# A nanobody on a helical face of a Pseudomonas peptidase

A lysine stands in the middle of this site, offering an aliphatic stalk to pack against and a charged tip for hydrogen bonds. It belongs to a Pseudomonas peptidase, of which the sequence shown may be a single domain. The binder is a 125-residue nanobody (VHH), numbered sequentially along its chain rather than by an antibody scheme. All structures here are computed, and every verdict on binding comes from a prediction of the interface, with nothing measured.

Target: MRRIQPNQELSRKLEIIGSKLELAANDALGQAKEYQGAELIEVLKLITKLYEDVARLKVISEELKQRDCED

Starting nanobody: QVQLVESGGGSVQAGGSLRLSCAASGSTSSIRLLGWFRQAPGKEREGVAALMVVPGAAYYANSVKGRFTVSLDNAKNTVYLQMNSLKPEDTALYYCAALVPGSSSGSGADDFDYWGQGTQVTVSA

The predicted pose of the binder on its target:
């Protein structure tokens, strides 16, 4: 049985990146209350996009883990 | 595609209440940010309230904090704006808007991807 360590390594790196991005999005969300008007809308749009990127990274990372577990 | 239809506007005396509804149809599961905007004659359009669908956070303009509440009924695909303690300066045409990140029609512009036609709110002294 052959293991595909490159997929596990990439999955781990993507999990780390995703976790850092999620922390940044959480921090930005907490600071969003300091904005008003057009700036608030722009900040909320950016934070929304950050959370979508976090969700995509989680999906890709899990798929890569699944590939390494298949025989 | 998403379609948005506002309703619930009307005339009310100062101190009164109204609830606006924004019914969403189409690819509604892709909506990530919902907003209420208003525009009074001779003024620029301004954001009034916003709801981030995930994590469910609501934001308000300072002029309406404590008086307005935004909420979402997922079963009806309808977002609401409850407006209490209305003032004459709240008189405006009210719009709901939706943001769908990653839409091919969505730009990096300042505006949301989809807009309703607007519903008029008039508050008399």
């Amino acid at each position: 049985m052959r293991r595909i360590q490159p997929n596990q390594e990439l999955s781990r790196k993507l999990e780390i990146i995703g976790s850092k991005l999620e922390l940044a999005a959480n921090d930005a969300l907490g600071q969003a209350k300091e904005y008003q008007g057009a700036e608030l809308i722009e900040v909320l749009k950016l934070i929304t996009k950050l959370y979508e990127d976090v969700a995509r990274l989680k999906v890709i990372s899990e798929e890569l883990k699944q590939r390494d577990c298949e025989d | 595609q998403v379609q948005l239809v506002e309703s619930g506007g009307g005339s009310v005396q100062a101190g009164g209440s109204l609830r606006l509804s924004c019914a969403a149809s189409g690819s509604t599961s892709s909506i990530r940010l919902l907003g209420w905007f208003r525009q009074a004659p001779g003024k620029e359009r301004e954001g009034v309230a916003a709801l981030m669908v995930v994590p469910g956070a609501a934001y308000y303009a300072n002029s309406v904090k404590g008086r307005f509440t935004v909420s979402l009924d997922n079963a009806k695909n309808t977002v609401y704006l409850q407006m209490n303690s209305l003032k004459p300066e709240d008189t405006a045409l009210y719009y709901c808007a939706a943001l769908v990140p990653g839409s091919s029609s969505g730009s990096g512009a300042d505006d949301f991807d989809y807009w309703g036609q607007g519903t008029q709110v008039t508050v008399s002294a």

The lysine is target K45. At the start, binder L33 and L99 lie against it, and the backbone of binder D110 and D111 hydrogen bonds to it. To one side, binder M52, P55 and Y59 in CDR2 cover a nonpolar patch around target L29. To the other, binder R32 forms a salt bridge with target E52. Replacements are always in the binder, and each mutant is compared with the parent, the best design up to that point.

## CDR3 along K45 and the neighboring loops

The L99→I mutant ranks about level with the parent. Leucine at this CDR3 position touches target K45 and T48, whereas isoleucine keeps only K45. Elsewhere, binder Y59 gains contact with target K33, and the backbone of binder Y60 bonds to target Q36. These changes may offset one another, and L99 stays.

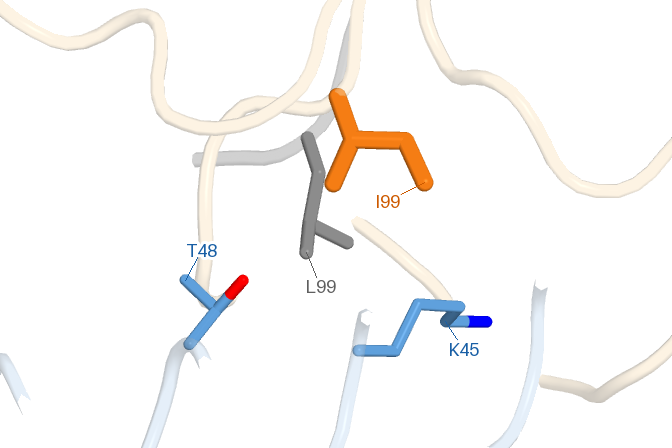
L99→I beside target K45 and T48, with the old side chain in gray, the new one in orange and target residues in blue. Dashes in these pictures mark polar contacts in a single prediction; only those that persist from model to model count as bonds in the text.

With A58→T and F112→L together, the modelled interface improves. In CDR2, A58 has no stable contact, but T58 makes a backbone hydrogen bond to target K33. In CDR3, F112 rests on target I41, while the smaller leucine lies against K45. Binder L33 loses K45, and the Y59 and Y60 contacts seen in the previous mutant appear again. Since the new bond at 58 uses the backbone, threonine may act by adjusting the strand, though neither replacement is tested alone here. Both are carried forward.

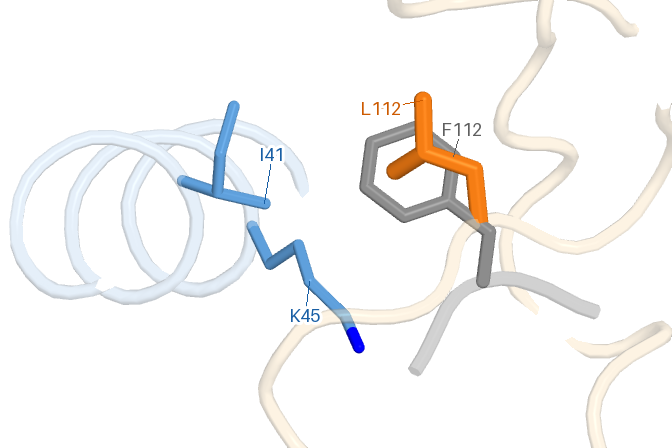
F112→L with target I41 and K45.

S107→T is predicted to be harmless but brings no gain. This CDR3 serine has no lasting contact, and threonine only grazes target E42 and K45. An extra methyl group at the rim probably buries too little to matter. The parent is unchanged.

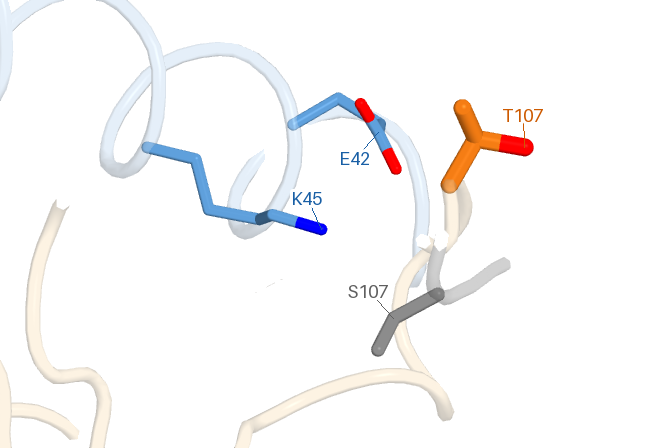
S107→T near target E42 and K45, with the old binder overlaid on the new pose.

A mutant combining L33→K, Y59→W and L99→V ranks far lower and is discarded. No reliable pose emerges, so only the parent's contacts offer clues. There, binder L33 in CDR1 touches target L44, and L99 touches K45 and T48. Binder Y59 spreads over target L29, A32, K33, L40 and L44 and hydrogen bonds to the L29 backbone. Lysine brings charge to a nonpolar contact, tryptophan is bulkier and lacks the hydroxyl, and valine has less reach. Any of these could contribute.

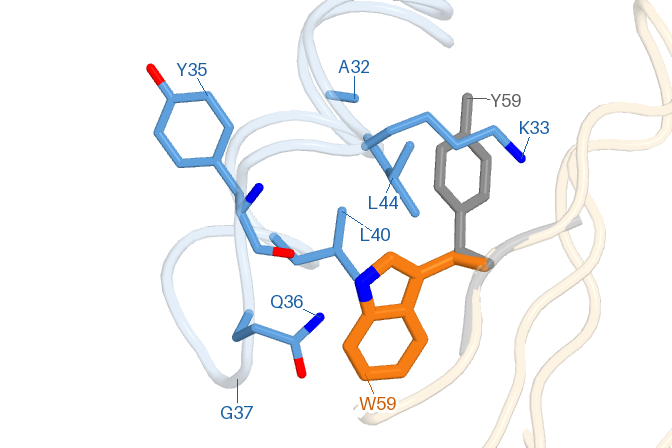
Y59→W among target A32, K33, Y35, Q36, G37, L40 and L44, with the mutant overlaid on the parent's pose.

## CDR3 near E52

The combination of P101→D, G102→A and D110→L is predicted to be helpful. Binder P101 lies against target T48 and E52, whereas aspartate sits near E52 with the same charge, ordinarily a liability. However, A102 packs against target T48 and K49 and bonds to E52 through its backbone, where glycine has no steady contact. Binder S103 also gains backbone and side-chain bonds to E52. Position 110 goes from brushing target I41 and E42 to no stable contact, and binder Y60 loses its bond to Q36. A better-seated stretch at 102 and 103 plausibly outweighs the repulsion. This mutant becomes the parent.

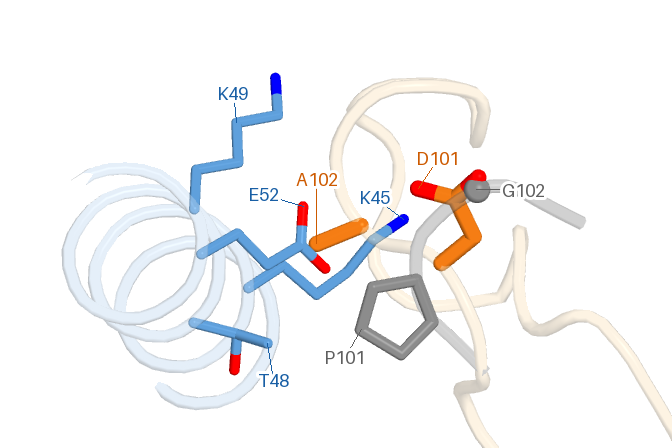
G102→A and P101→D with target K45, T48, K49 and E52, the old binder overlaid on the new pose.

The modelled interface deteriorates with S103→G, G108→S and L112→E. Glycine at 103 loses the bonds to target E52. Serine at 108 gives up a backbone bond to target K45 and merely skims K49. Glutamate at 112 loses leucine's packing on K45 and forms no salt bridge in return. The pose shifts, bringing binder P55 and A57 onto target Y51 and N62 onto K33, while P55 leaves L29, R32 leaves T48 and T58 loses its bond to K33. Loosening CDR3 at several points is a likely cause, and the mutant is dropped.

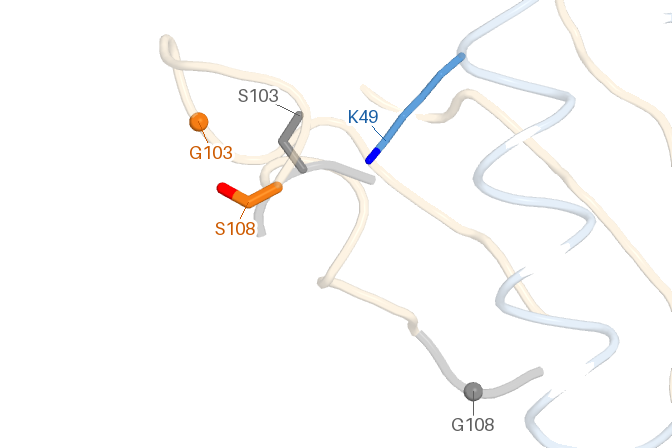
S103→G and G108→S near target K49, with the old binder overlaid on the new pose.

D101→L, A102→G and L110→F together leave the ranking essentially unchanged. Leucine removes the like-charge pairing and lies against target E52. Glycine keeps the backbone bond to E52 but loses alanine's packing on T48 and K49, and position 110 still makes no steady contact. Binder L33, P55 and S105 gain contacts with target K45, Y51 and K49, respectively, while R32 loses its salt bridge and T58 its bond. Gains and losses appear to balance, and the parent is retained.

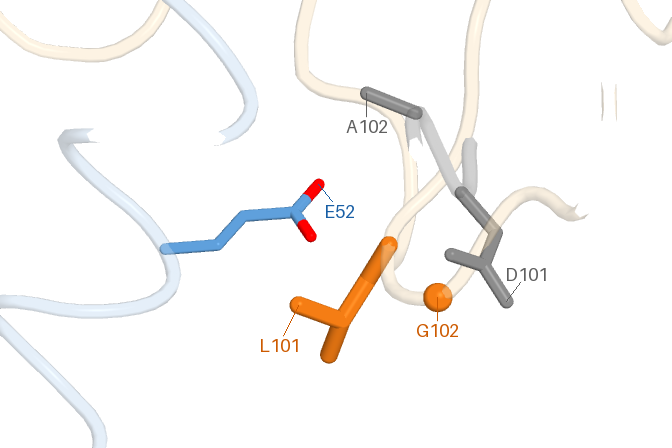
A102→G and D101→L at target E52, with the old binder overlaid on the new pose.

## The L29 patch and the loop over K45

M52→V, made alone, ranks higher. This CDR2 methionine reaches target L29, L44, I47 and T48 in the starting design, but only L29 in the current parent. Valine touches both L29 and L44. Binder A57 also settles on L29, P55 on target Y51 and L33 on K45. The compact, branched side chain may let the nonpolar surfaces fit more closely. The gain comes even though binder R32 loses its salt bridge to E52 and A102 leaves T48, which suggests that neither contact is essential. V52 passes into the parent.

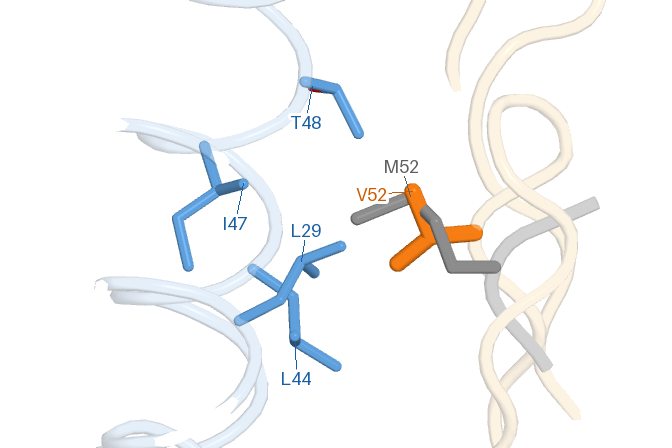
M52→V with target L29, L44, I47 and T48.

Making V100→I, S107→D and D111→S together is predicted to be harmful. Position 100 loses a marginal contact with target E52, and 107 loses its light touch on E42 and K45. S111 keeps the backbone bond to K45, so that bond does not require aspartate. Binder R32 regains its salt bridge and A109 bonds to K45, but G106 loses its K45 bond, A109 leaves target A38 and D101 no longer packs against E52. Moving a negative charge along CDR3 may unsettle the loop, though the contacts single out no cause. None of these replacements is kept.

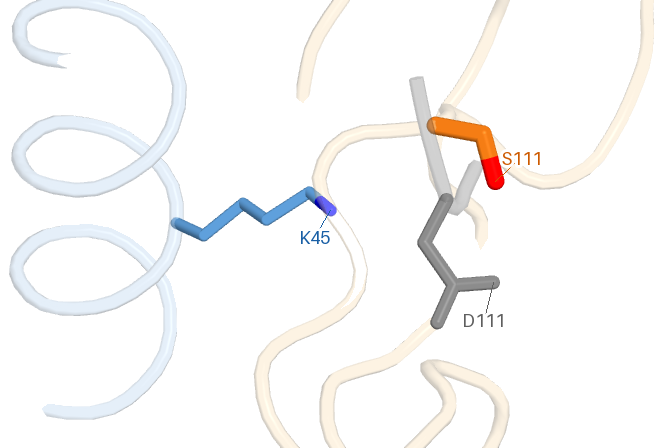
D111→S beside target K45.

With L33→F, Y59→P and G108→S, the ranking falls steeply and the prediction settles on no dependable pose. In the parent, binder L33 fits against target L44 and K45, where phenylalanine may be too large. Proline cannot supply the ring or hydroxyl that Y59 presents to the L29 patch, and it constrains the backbone. Serine may disturb the turn that lets G108 bond to K45. The effects cannot be separated, and the parent stands.

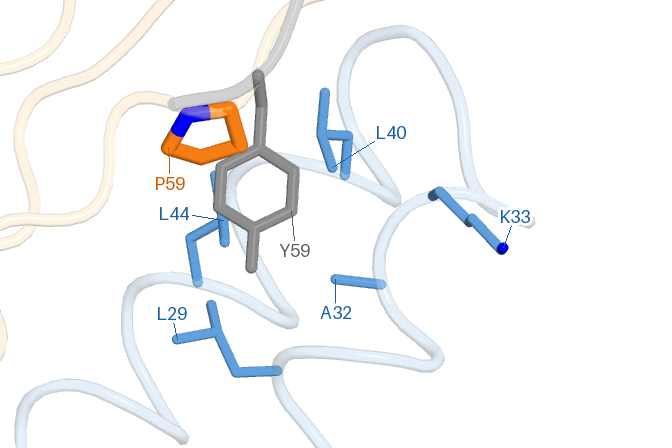
Y59→P with target L29, A32, K33, L40 and L44.

The pair P55→V and L112→F makes little difference to the ranking. Valine covers target L29 and Y51 as proline does, and neighboring binder V54 gains contact with Y51. Phenylalanine at 112 trades target K45 for I41, its original partner. Both positions seem to accept more than one nonpolar side chain. The near-neutral reversal at 112 also cautions against crediting leucine alone for the earlier gain. P55 and L112 remain.

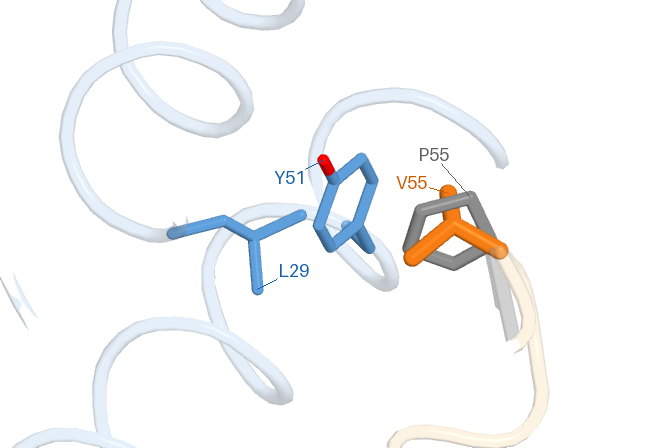
P55→V against target L29 and Y51.

## The CDR2 face and the CDR3 rim

The modelled interface deteriorates sharply with Y59→M, D101→K and S107→D. Methionine still reaches target L29, L40 and L44, but loses A32, K33 and the hydrogen bond to the L29 backbone. Adjacent binder T58 and Y60 lose their bonds to target K33 and Q36. K101 scarcely meets E52 despite its opposite charge, and D107 stays as peripheral as serine. The losses cluster around 59, suggesting that a flexible nonpolar chain cannot stand in for tyrosine. The mutant is set aside.

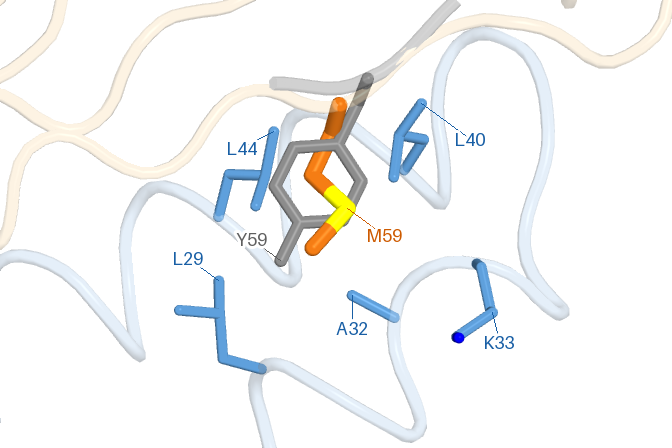
Y59→M with target L29, A32, K33, L40 and L44.

L33→V with S107→Y ranks far below the parent and is not retained. Valine touches target T48 in place of L44 and K45. Tyrosine leaves the vicinity of E42 and K45 to hydrogen bond with target D53 and R56, also lying against R56. The pose moves: binder R32 regains its salt bridge, G47 bonds to target Q36 and V52 meets Y51, but P55 and A57 come off L29, and T58 loses K33. The new polar contacts apparently do not repay the disruption of the nonpolar patch.

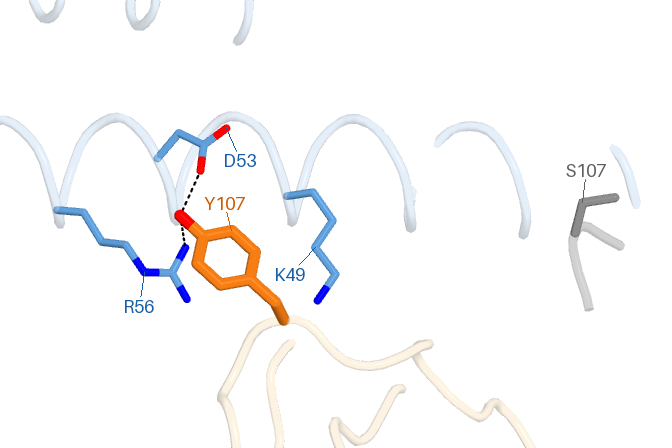
S107→Y with target K49, D53 and R56, the old binder overlaid on the new pose.

Y59→H plus S103→P is predicted to be very harmful, and no trustworthy pose is found. Histidine is aromatic, but shorter and more polar than tyrosine, so it may neither cover the patch nor reach the target L29 backbone. Binder S103 only brushes target K49 in this parent, yet proline could distort the loop beside A102, which bonds to E52. Neither replacement is adopted.

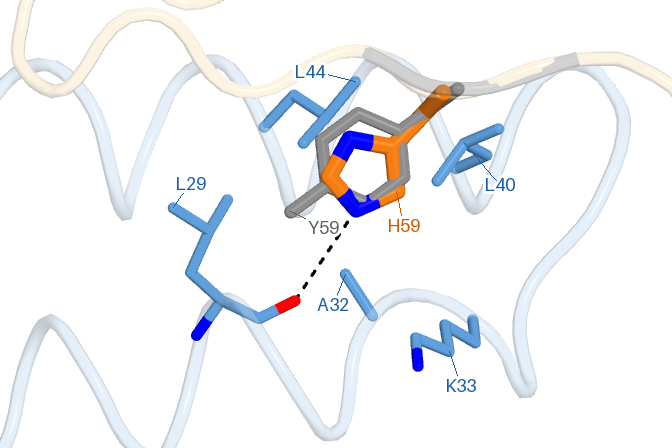
Y59→H with target L29, A32, K33, L40 and L44.

The mutant carrying P55→E, L99→T and G106→N drops far down the ranking, with no convincing placement on the target. Glutamate would put a charge where proline meets target L29 and Y51. Threonine offers less nonpolar surface to the stalk of K45 than leucine does, and asparagine may alter the backbone through which G106 bonds to that lysine. These are inferences from the parent, which is kept.

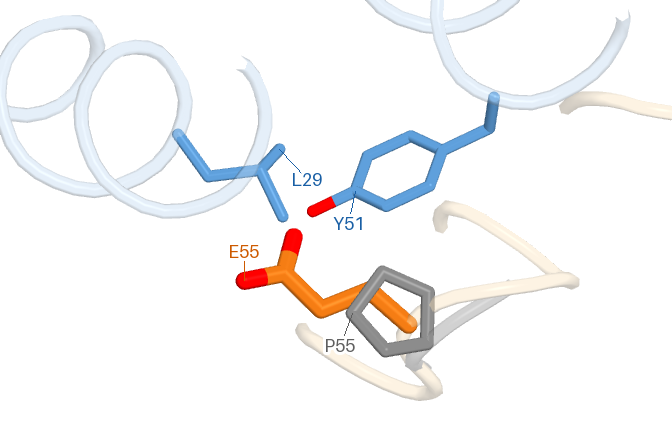
P55→E near target L29 and Y51, with the mutant overlaid on the parent's pose.

For Y59→I with S107→Y, the modelled interface is much poorer. Isoleucine retains target L29 and A32 but loses K33, L40, L44 and the hydrogen bond. Y107 now lies against target E42. In the shifted pose, binder V52 and P55 leave L29 and L33 leaves K45, while V52 and A57 meet Y51 and R32 regains its salt bridge. Both mutants containing Y107 change pose, so the loss cannot be assigned to position 59 alone. The parent again stays.

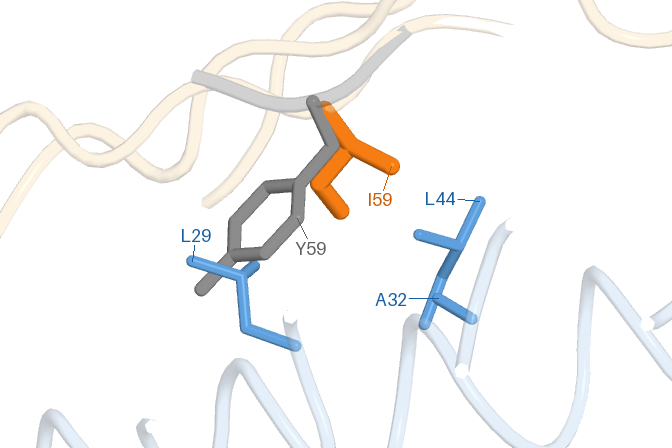
Y59→I with target L29, A32 and L44, the old binder overlaid on the new pose.

S107→T, repeated on the current parent, ranks about the same. Serine and threonine both just graze target E42 and K45, consistent with a rim position that tolerates a small polar side chain. Serine is retained.

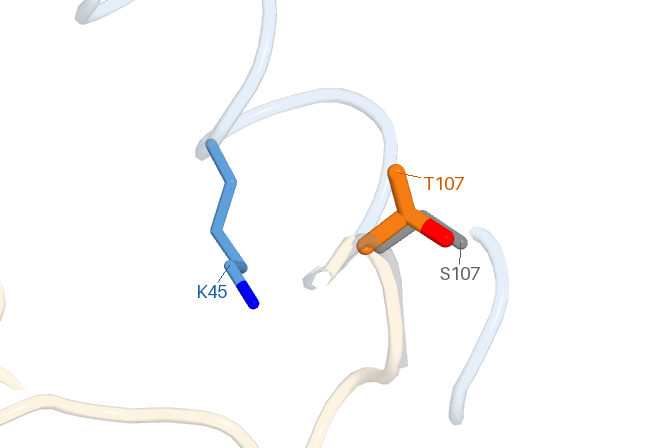
S107→T beside target K45.

## The whole interface

The best design is the parent established by M52→V, which also carries A58→T, P101→D, G102→A, D110→L and F112→L. It ranks far higher than the starting nanobody, although its predicted interface is only moderately confident.

Final nanobody: QVQLVESGGGSVQAGGSLRLSCAASGSTSSIRLLGWFRQAPGKEREGVAALVVVPGATYYANSVKGRFTVSLDNAKNTVYLQMNSLKPEDTALYYCAALVDASSSGSGALDLDYWGQGTQVTVSA

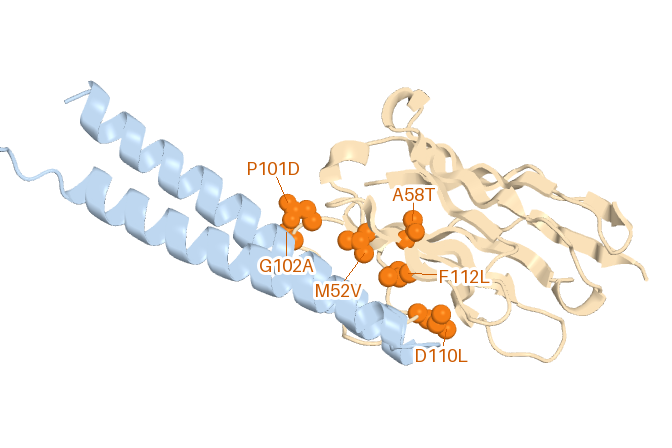
The final complex, with the target in pale blue, the binder in pale orange and side chains that differ from the start as orange spheres.

## What the target wants

The predictions favor close nonpolar coverage of target L29, A32, L40 and L44. Tyrosine at binder 59 supplies broad packing and a hydrogen bond to the L29 backbone. Every mutant replacing it ranks far lower, though each carries other changes. Valine suits binder 52, the only improvement traced to a single replacement, and proline or valine suits 55. Binder T58, Y60 and N62 line the edge with hydrogen bonds to target K33 and Q36.

Around target K45, the predictions favor aliphatic side chains against the stalk, with leucine at binder 33, leucine or isoleucine at 99, and leucine at 112, where phenylalanine can use target I41 instead. Binder G106, G108 and D111 hold the lysine through backbone hydrogen bonds, and F37 and A109 cover I41. At target E52, a backbone bond from binder 102 accompanies the higher-ranked designs, while the R32 salt bridge appears dispensable.

Judging from mutants with several replacements, the changes to avoid are charge at binder 33, 55 or 112, a different size at 33, loss of Y59 or of the glycines at 106 and 108, and a bulky or acidic side chain at 107.